Side-chain preferences of a minibinder against an LprI-like domain

The target is a lysozyme inhibitor LprI-like N-terminal domain-containing protein from Pseudomonadota, and the sequence used may represent a single domain of it. Its binding site is mostly helical, with a short stretch of loop, and mixes nonpolar surface with polar and charged side chains. The binder is a helical minibinder of 85 residues.

Target sequence: MLLLLSGIAPAASFSCSSASSPDEKAICADRELSEKDVRMATTYDMLRKVVLMGGRGALQDEQTAWLQKRRECGKNTVCLSHLYDDRINTLDSQYQHIVASLNR

Starting binder sequence: MEEEELSRLINEAGRLYLETGNEKVAVLADYLKIAFFFFRKAGSTDALKKSREHVDELAKEVGDNEGIKSWLKKVREFFERLLAQ

This is the structural model for those sequences.
Amino acid sequence: MLLLLSGIAPAASFSCSSASSPDEKAICADRELSEKDVRMATTYDMLRKVVLMGGRGALQDEQTAWLQKRRECGKNTVCLSHLYDDRINTLDSQYQHIVASLNR
Amino acid sequence: MEEEELSRLINEAGRLYLETGNEKVAVLADYLKIAFFFFRKAGSTDALKKSREHVDELAKEVGDNEGIKSWLKKVREFFERLLAQ
Repeated sequence: MLLLLSGIAPAASFSCSSASSPDEKAICADRELSEKDVRMATTYDMLRKVVLMGGRGALQDEQTAWLQKRRECGKNTVCLSHLYDDRINTLDSQYQHIVASLNR
Repeated sequence: MEEEELSRLINEAGRLYLETGNEKVAVLADYLKIAFFFFRKAGSTDALKKSREHVDELAKEVGDNEGIKSWLKKVREFFERLLAQ
């Protein structure tokens, strides 16, 4: 298991070389936020794979709106951290709810 | 309760899909299921508000199918009650 030794923030789920908004720049500059972003994006992708086609549309609509809320945090790392934690919790809960209903 | 009402709407959509072959009924039902979960878990109305557009689009396409028209009315009434809270 390799650690990032160069002082470069871990890669987010989006290209940090293309980061243009204050929220994206703050995420790329903060290791903890970058890791939360990858976790959020990974959980979102897992969830898309277990929902039906119509559910993927709702997920996309909710994610698009959430990204606008993230942009509203700007560079405020406390705002960003709370927003990511809440989103990860919501996505995880939905994933677990769907998986539980499949096992019935 | 709202969860039981949603369950009945989803079951009705499944029956309508099997009877008519209209897959957009099933797609909308799946959309509403996820939109409702975001509403209840996170208080998010973003997908739920988009349901207005989805109901309107399907209503234009169903013509004279009374089962689907009745179902769409119930769906609209359901999410509008949620949004009015």

The site comprises two segments of the target, running roughly from Val51 to Lys69 and from Arg87 to Ile98. The starting design meets them with its second helix, the beginning of its third, and the loop between the two. All structures and outcomes are computed rather than measured, with each effect judged at the predicted interface. Each variant carries one mutation in the binder and is compared with the running best, initially the starting design.

(1) The first variant changes lysine 50 to tyrosine in the third helix, where the lysine rests against the target's Asp61. The mutation is predicted to impair binding severely and is set aside. The complex cannot be modelled reliably, so the tyrosine's contacts are unknown. A rigid, neutral ring may be a poor replacement for a flexible, positive side chain beside an acidic residue.

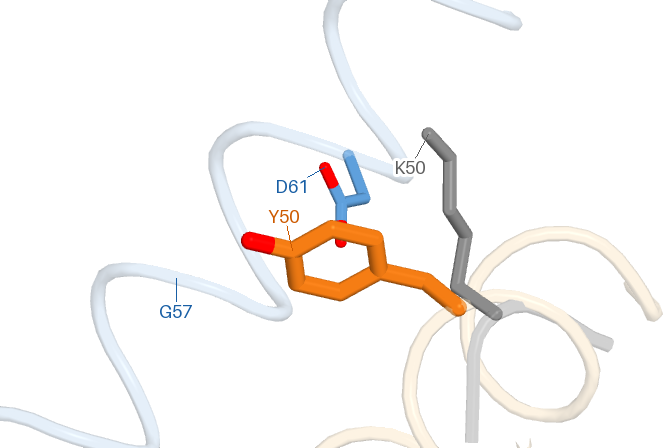
Lysine 50 (gray) to tyrosine (orange), overlaid on the earlier design's pose, with the target's Gly57 and Asp61 in blue. The close-ups each come from a single predicted structure, whose polar contacts are dashed; only those that persist from model to model count as bonds in the text.

(2) Mutating lysine 50 to arginine alters the same contact with the target's Asp61. Predicted binding is essentially unchanged, and the starting design remains the running best. Arginine lies against Asp61 as lysine does, suggesting that either long, positively charged side chain suits this position.

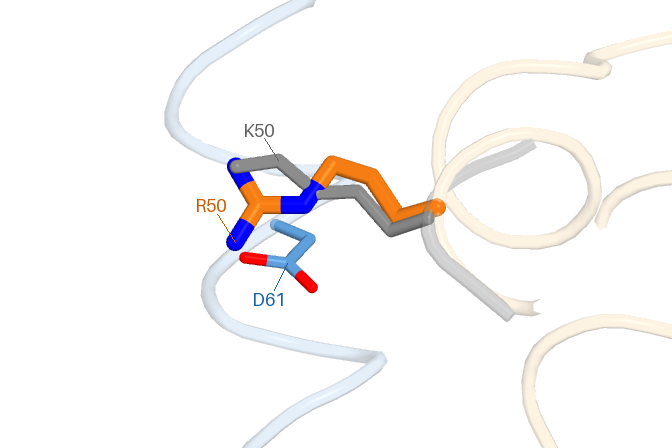
Lysine 50 to arginine, shown with the target's Asp61.

(3) In the second helix, valine 27 to phenylalanine replaces a residue that only grazes the target's Gly54. This variant outperforms the starting design in silico and becomes the running best. The ring lies against the target's Met53 and Gly54, and the binder's Tyr31 also gains contact with Gly54. Because glycine has no side chain, it leaves the backbone exposed, and a flat ring probably covers this surface better than the shorter valine.

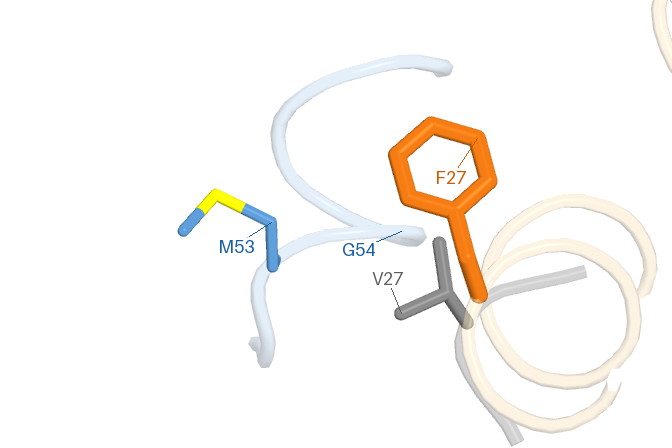
Valine 27 to phenylalanine, beside the target's Met53 and Gly54.

(4) Changing phenylalanine 27 to serine replaces the ring that covers the target's Met53 and Gly54. The result is a predicted loss, so Phe27 stays. Serine hardly reaches Gly54, and two other contacts disappear: binder Tyr31 with target Gly54, and binder Ile34 with target Leu59. A large side chain here appears to support packing further along the helix as well as its own.

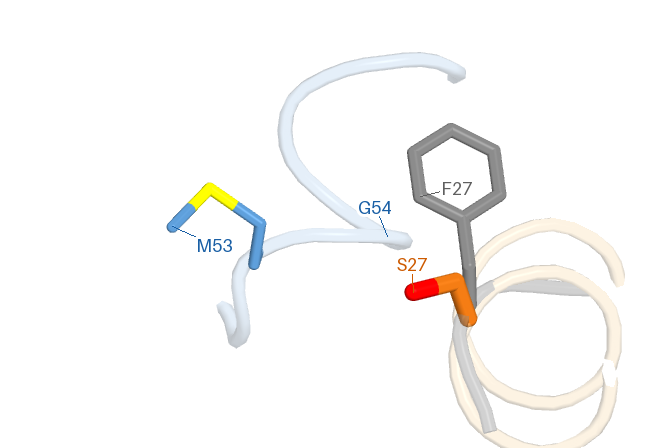
Phenylalanine 27 to serine, with Met53 and Gly54 of the target.

(5) Phenylalanine 38 to histidine alters a second-helix residue that bridges both segments of the site, touching the target's Leu59, Glu62, Arg87, Thr90 and Leu91. The variant is expected to be a weaker binder and is not kept. Histidine still meets Glu62 and Thr90 and forms hydrogen bonds to the target's Arg87 and Gln94, but it loses both leucines. The binder's Lys50 also parts from the target's Asp61. The new polar interactions apparently do not repay the lost hydrophobic packing.

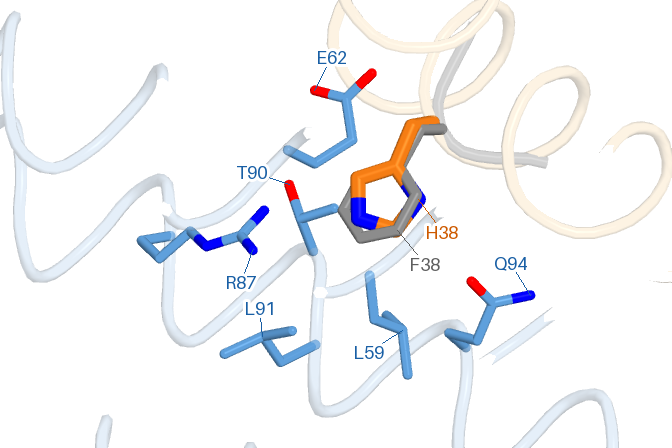
Phenylalanine 38 to histidine, among the target's Leu59, Glu62, Arg87, Thr90, Leu91 and Gln94.

(6) Phenylalanine 38 to asparagine puts a small amide in place of the same ring, next to the target's Leu59 and Leu91. A large predicted loss follows, and Phe38 is retained. Asparagine also hydrogen bonds to the target's Arg87 and Gln94, but packs against Glu62 alone. The binder's Tyr31, Ala47 and Lys50 lose their respective contacts with the target's Gly54, Ala58 and Asp61. Taken with histidine, this suggests that the penalty grows as nonpolar surface is removed from position 38.

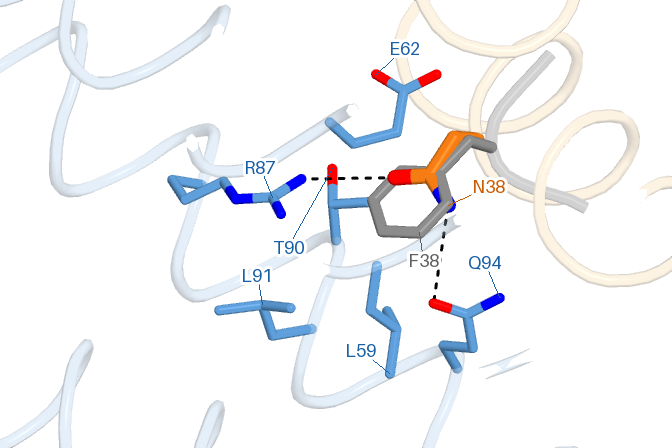
Phenylalanine 38 to asparagine, with target residues Leu59, Glu62, Arg87, Thr90, Leu91 and Gln94.

(7) At the adjacent position, phenylalanine 37 to serine replaces a ring lying along the target's Ser93, Gln94 and His97. The variant underperforms by a wide margin in silico and is dropped. Serine makes backbone and side-chain hydrogen bonds with Gln94, and the binder's Ile34 picks up the target's Val51, but the contacts with Ser93 and His97 are gone. Even on this polar stretch of helix, broad coverage seems to be worth more than hydrogen bonds that must compete with water.

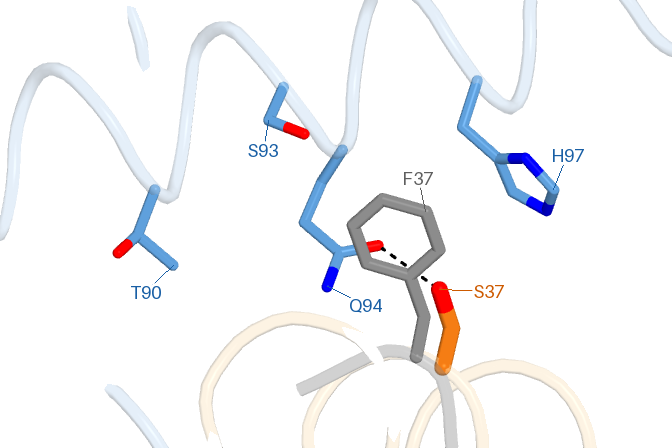
Phenylalanine 37 to serine, shown with the target's Thr90, Ser93, Gln94 and His97.

(8) Aspartate 30 to asparagine neutralizes a second-helix residue that sits against the target's Leu52 and Gly54. The mutation is predicted to weaken binding, and Asp30 stays. Asparagine touches the same residues, so the contacts do not explain the difference. One possibility is that the negative charge interacts favorably with the start of the target helix near Gly54, where backbone amides carry partial positive charge.

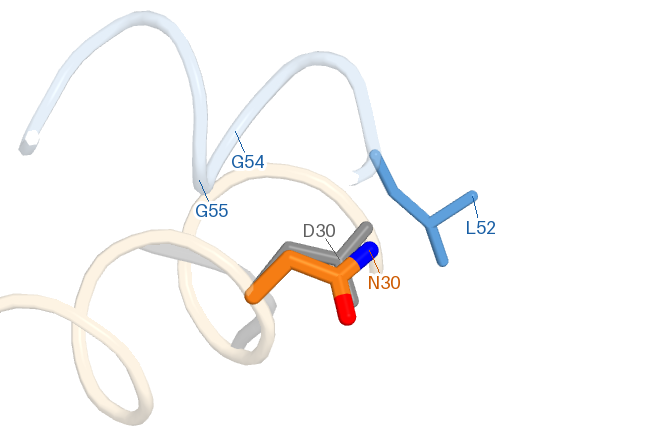
Aspartate 30 to asparagine, near the target's Leu52, Gly54 and Gly55.

(9) In the loop between the second and third helices, serine 44 to lysine replaces a hydrogen-bond partner of the target's Glu62. The variant is expected to be a much weaker binder and is not carried forward. No dependable arrangement of the two proteins emerges. Although lysine could in principle pair with glutamate, it may be too long for a place where a short hydroxyl side chain already reaches.

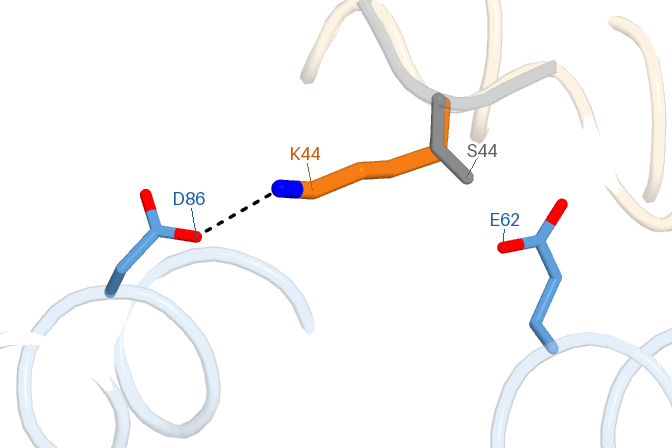
Serine 44 to lysine, with the target's Glu62 and Asp86.

(10) Threonine 45 to arginine falls at the start of the third helix, where the threonine makes only marginal contact with the target's Glu62. This variant underperforms in silico, leaving Thr45 in place. Arginine engages Glu62 just as little and forms no salt bridge. The contacts offer no explanation, though an effect on the local shape of the binder is conceivable.

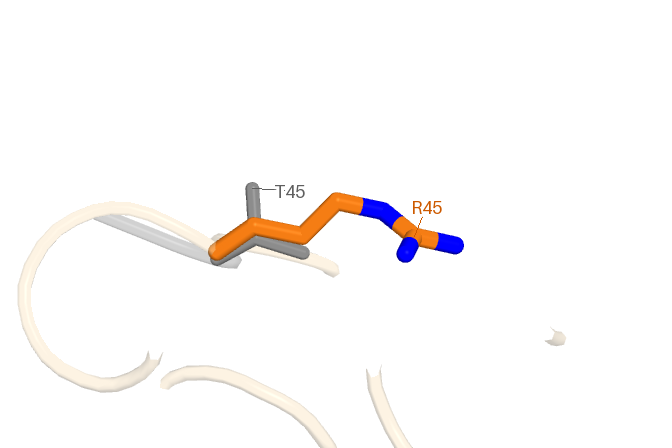
Threonine 45 to arginine, with no target residue near enough to be drawn.

(11) Alanine 35 to methionine lengthens a second-helix side chain that just brushes the target's Ala58. The mutation is predicted to impair binding and is not adopted. Methionine adds no appreciable contact, while the binder's Ala47 loses its packing against Ala58. The extra bulk may disturb how the binder's two helices sit together on the target.

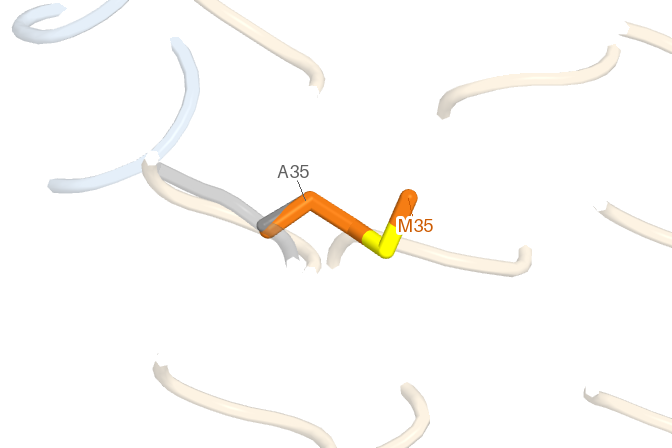
Alanine 35 to methionine, with no target residue within drawing distance.

(12) Aspartate 46 to alanine changes a third-helix residue with mixed interactions. The aspartate touches the target's Ala65 and forms a salt bridge with its Lys69. It also makes a backbone hydrogen bond to the target's Glu62, whose negative charge lies close to its own. The mutation is predicted to strengthen binding, and this variant, carrying Phe27 and Ala46, becomes the running best. Alanine keeps only the backbone hydrogen bond, and the binder's Lys50 no longer touches the target's Asp61. Relief of the charge repulsion probably outweighs the contacts given up.

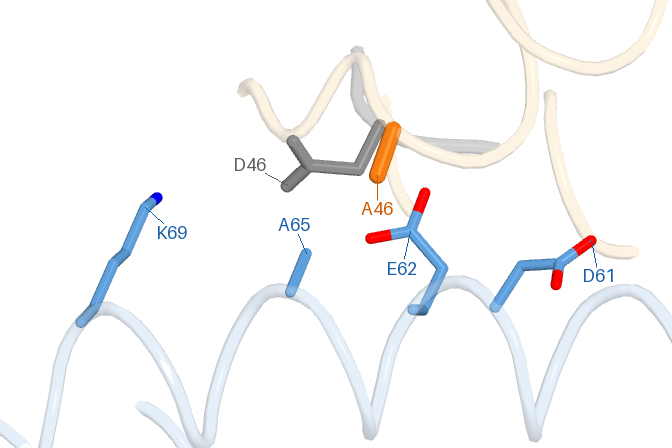
Aspartate 46 to alanine, alongside the target's Asp61, Glu62, Ala65 and Lys69.

(13) Aspartate 30 to threonine returns to the position facing the target's Leu52 and Gly54. The predicted loss is large, and Asp30 is again retained. The binder cannot be placed on the target with any certainty, so no new contacts can be assigned. Threonine removes the charge, as asparagine does, and its branching next to the backbone may add a further cost within a helix.

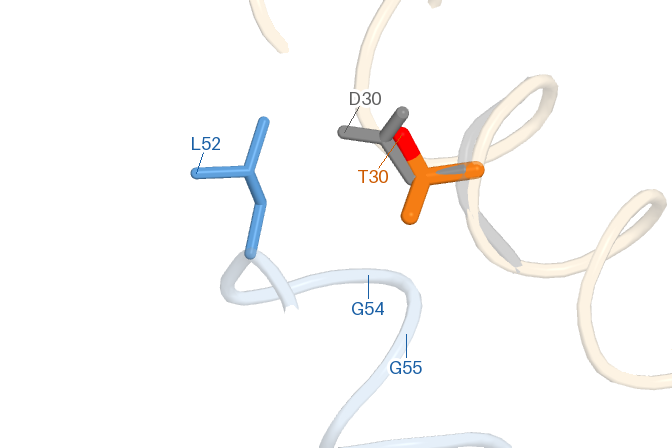
Aspartate 30 to threonine, overlaid on the earlier design's pose, with the target's Leu52, Gly54 and Gly55.

(14) Alanine 46 to tyrosine places a ring on the residue whose backbone hydrogen bonds to the target's Glu62. This is predicted to weaken binding greatly, so Ala46 remains. Tyrosine lies against the target's Asp61 and Ala65, but the backbone hydrogen bond is lost. Accommodating the ring may prevent the start of the third helix from seating closely against the target.

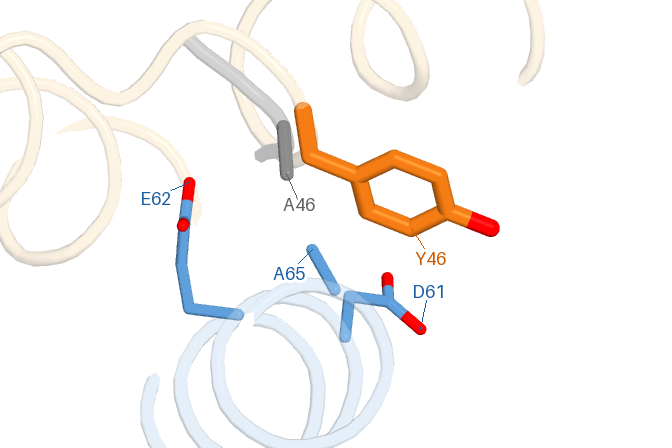
Alanine 46 to tyrosine, shown with Asp61, Glu62 and Ala65 of the target.

(15) Phenylalanine 27 to tyrosine adds a hydroxyl to the ring resting on the target's Met53 and Gly54. The variant performs about as well as the running best in silico, and Phe27 is kept. Tyrosine covers the same residues, which suggests that the ring is the useful feature. The backbone hydrogen bond from binder Ala46 to target Glu62 is absent here too, so its loss alone is unlikely to explain the preceding result.

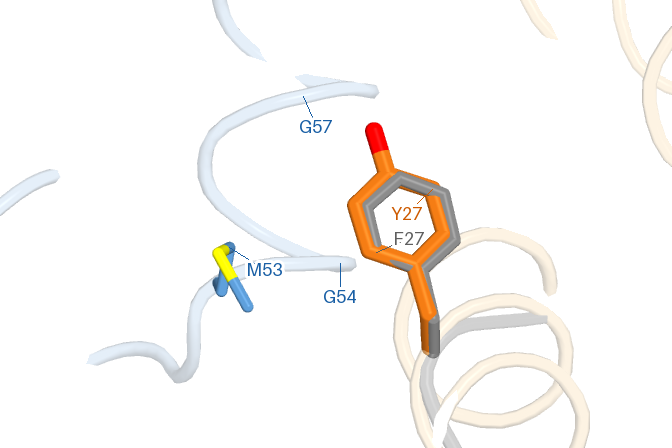
Phenylalanine 27 to tyrosine, beside the target's Met53, Gly54 and Gly57.

(16) Phenylalanine 37 to glutamine substitutes a flexible amide for the ring spanning the target's Ser93, Gln94 and His97. The outcome is a predicted loss, and Phe37 stays. Glutamine packs against Gln94 only, while the binder's Ile34 again gains the target's Val51. The penalty is milder than that seen earlier with serine, plausibly because the longer side chain preserves some of the ring's coverage.

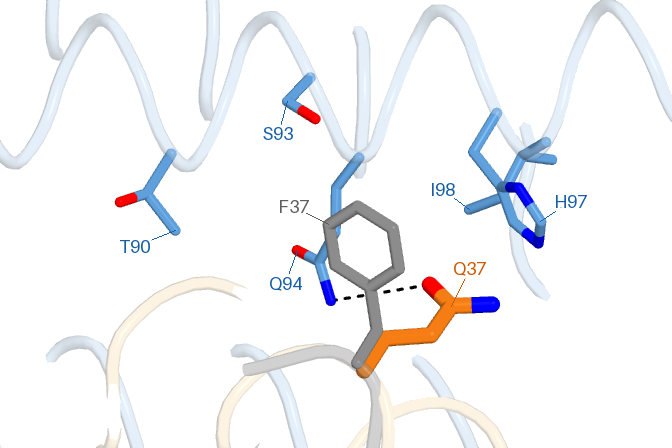
Phenylalanine 37 to glutamine, with target residues Thr90, Ser93, Gln94, His97 and Ile98.

(17) Threonine 45 to histidine alters the residue that lightly skims the target's Glu62 from the start of the third helix. The variant underperforms markedly in silico, and the running best is unchanged. Histidine scarcely touches Glu62 either, so the contacts again leave the result unexplained. Threonine often stabilizes the beginning of a helix, a role that both histidine and arginine may fill less well.

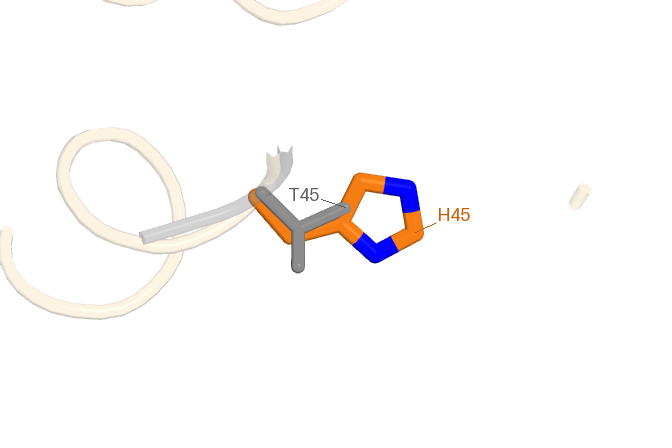
Threonine 45 to histidine, with no target residue close enough to appear.

The best design overall is variant 12, which combines valine 27 to phenylalanine with aspartate 46 to alanine. Its interface is predicted with confidence, and it is expected to be a much stronger binder than the starting design.

Final binder sequence: MEEEELSRLINEAGRLYLETGNEKVAFLADYLKIAFFFFRKAGSTAALKKSREHVDELAKEVGDNEGIKSWLKKVREFFERLLAQ

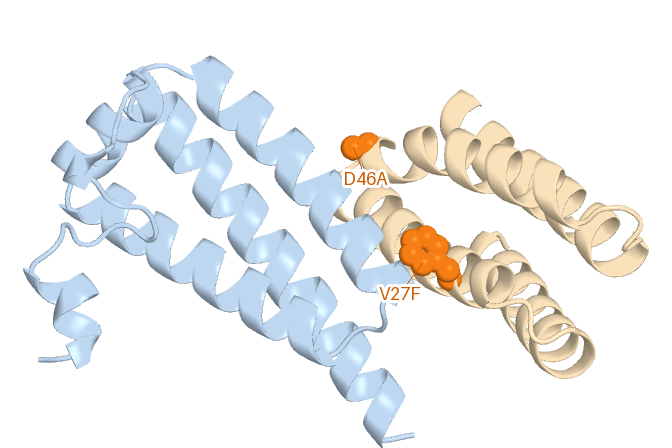
The whole final complex, with the target in pale blue, the binder in pale orange and the mutated binder side chains, Phe27 and Ala46, as orange spheres.

The predictions favor an interface carried mainly by aromatic residues on the binder's second helix. Phenylalanine is preferred at position 38, where it reaches the target's Leu59 and Leu91, and at position 37, along the target's Ser93, Gln94 and His97. Position 27 accepts phenylalanine or tyrosine over the target's Met53 and Gly54, while position 30 favors aspartate. The binder's Tyr31, Ile34, Lys41, Ala42 and Ala47 also contact the target in the final model, but their preferences are untested.

Around the target's Glu62, the predictions favor small, uncharged binder residues: serine at 44 for its hydrogen bond, threonine at 45 and alanine at 46. Lysine and arginine serve about equally at position 50. The changes they disfavor are smaller polar replacements for the rings at 27, 37 and 38, even those that add hydrogen bonds, along with neutral substitutes for Asp30, a negative charge at 46, tyrosine at 50, and bulky side chains at 35 or 44 to 46.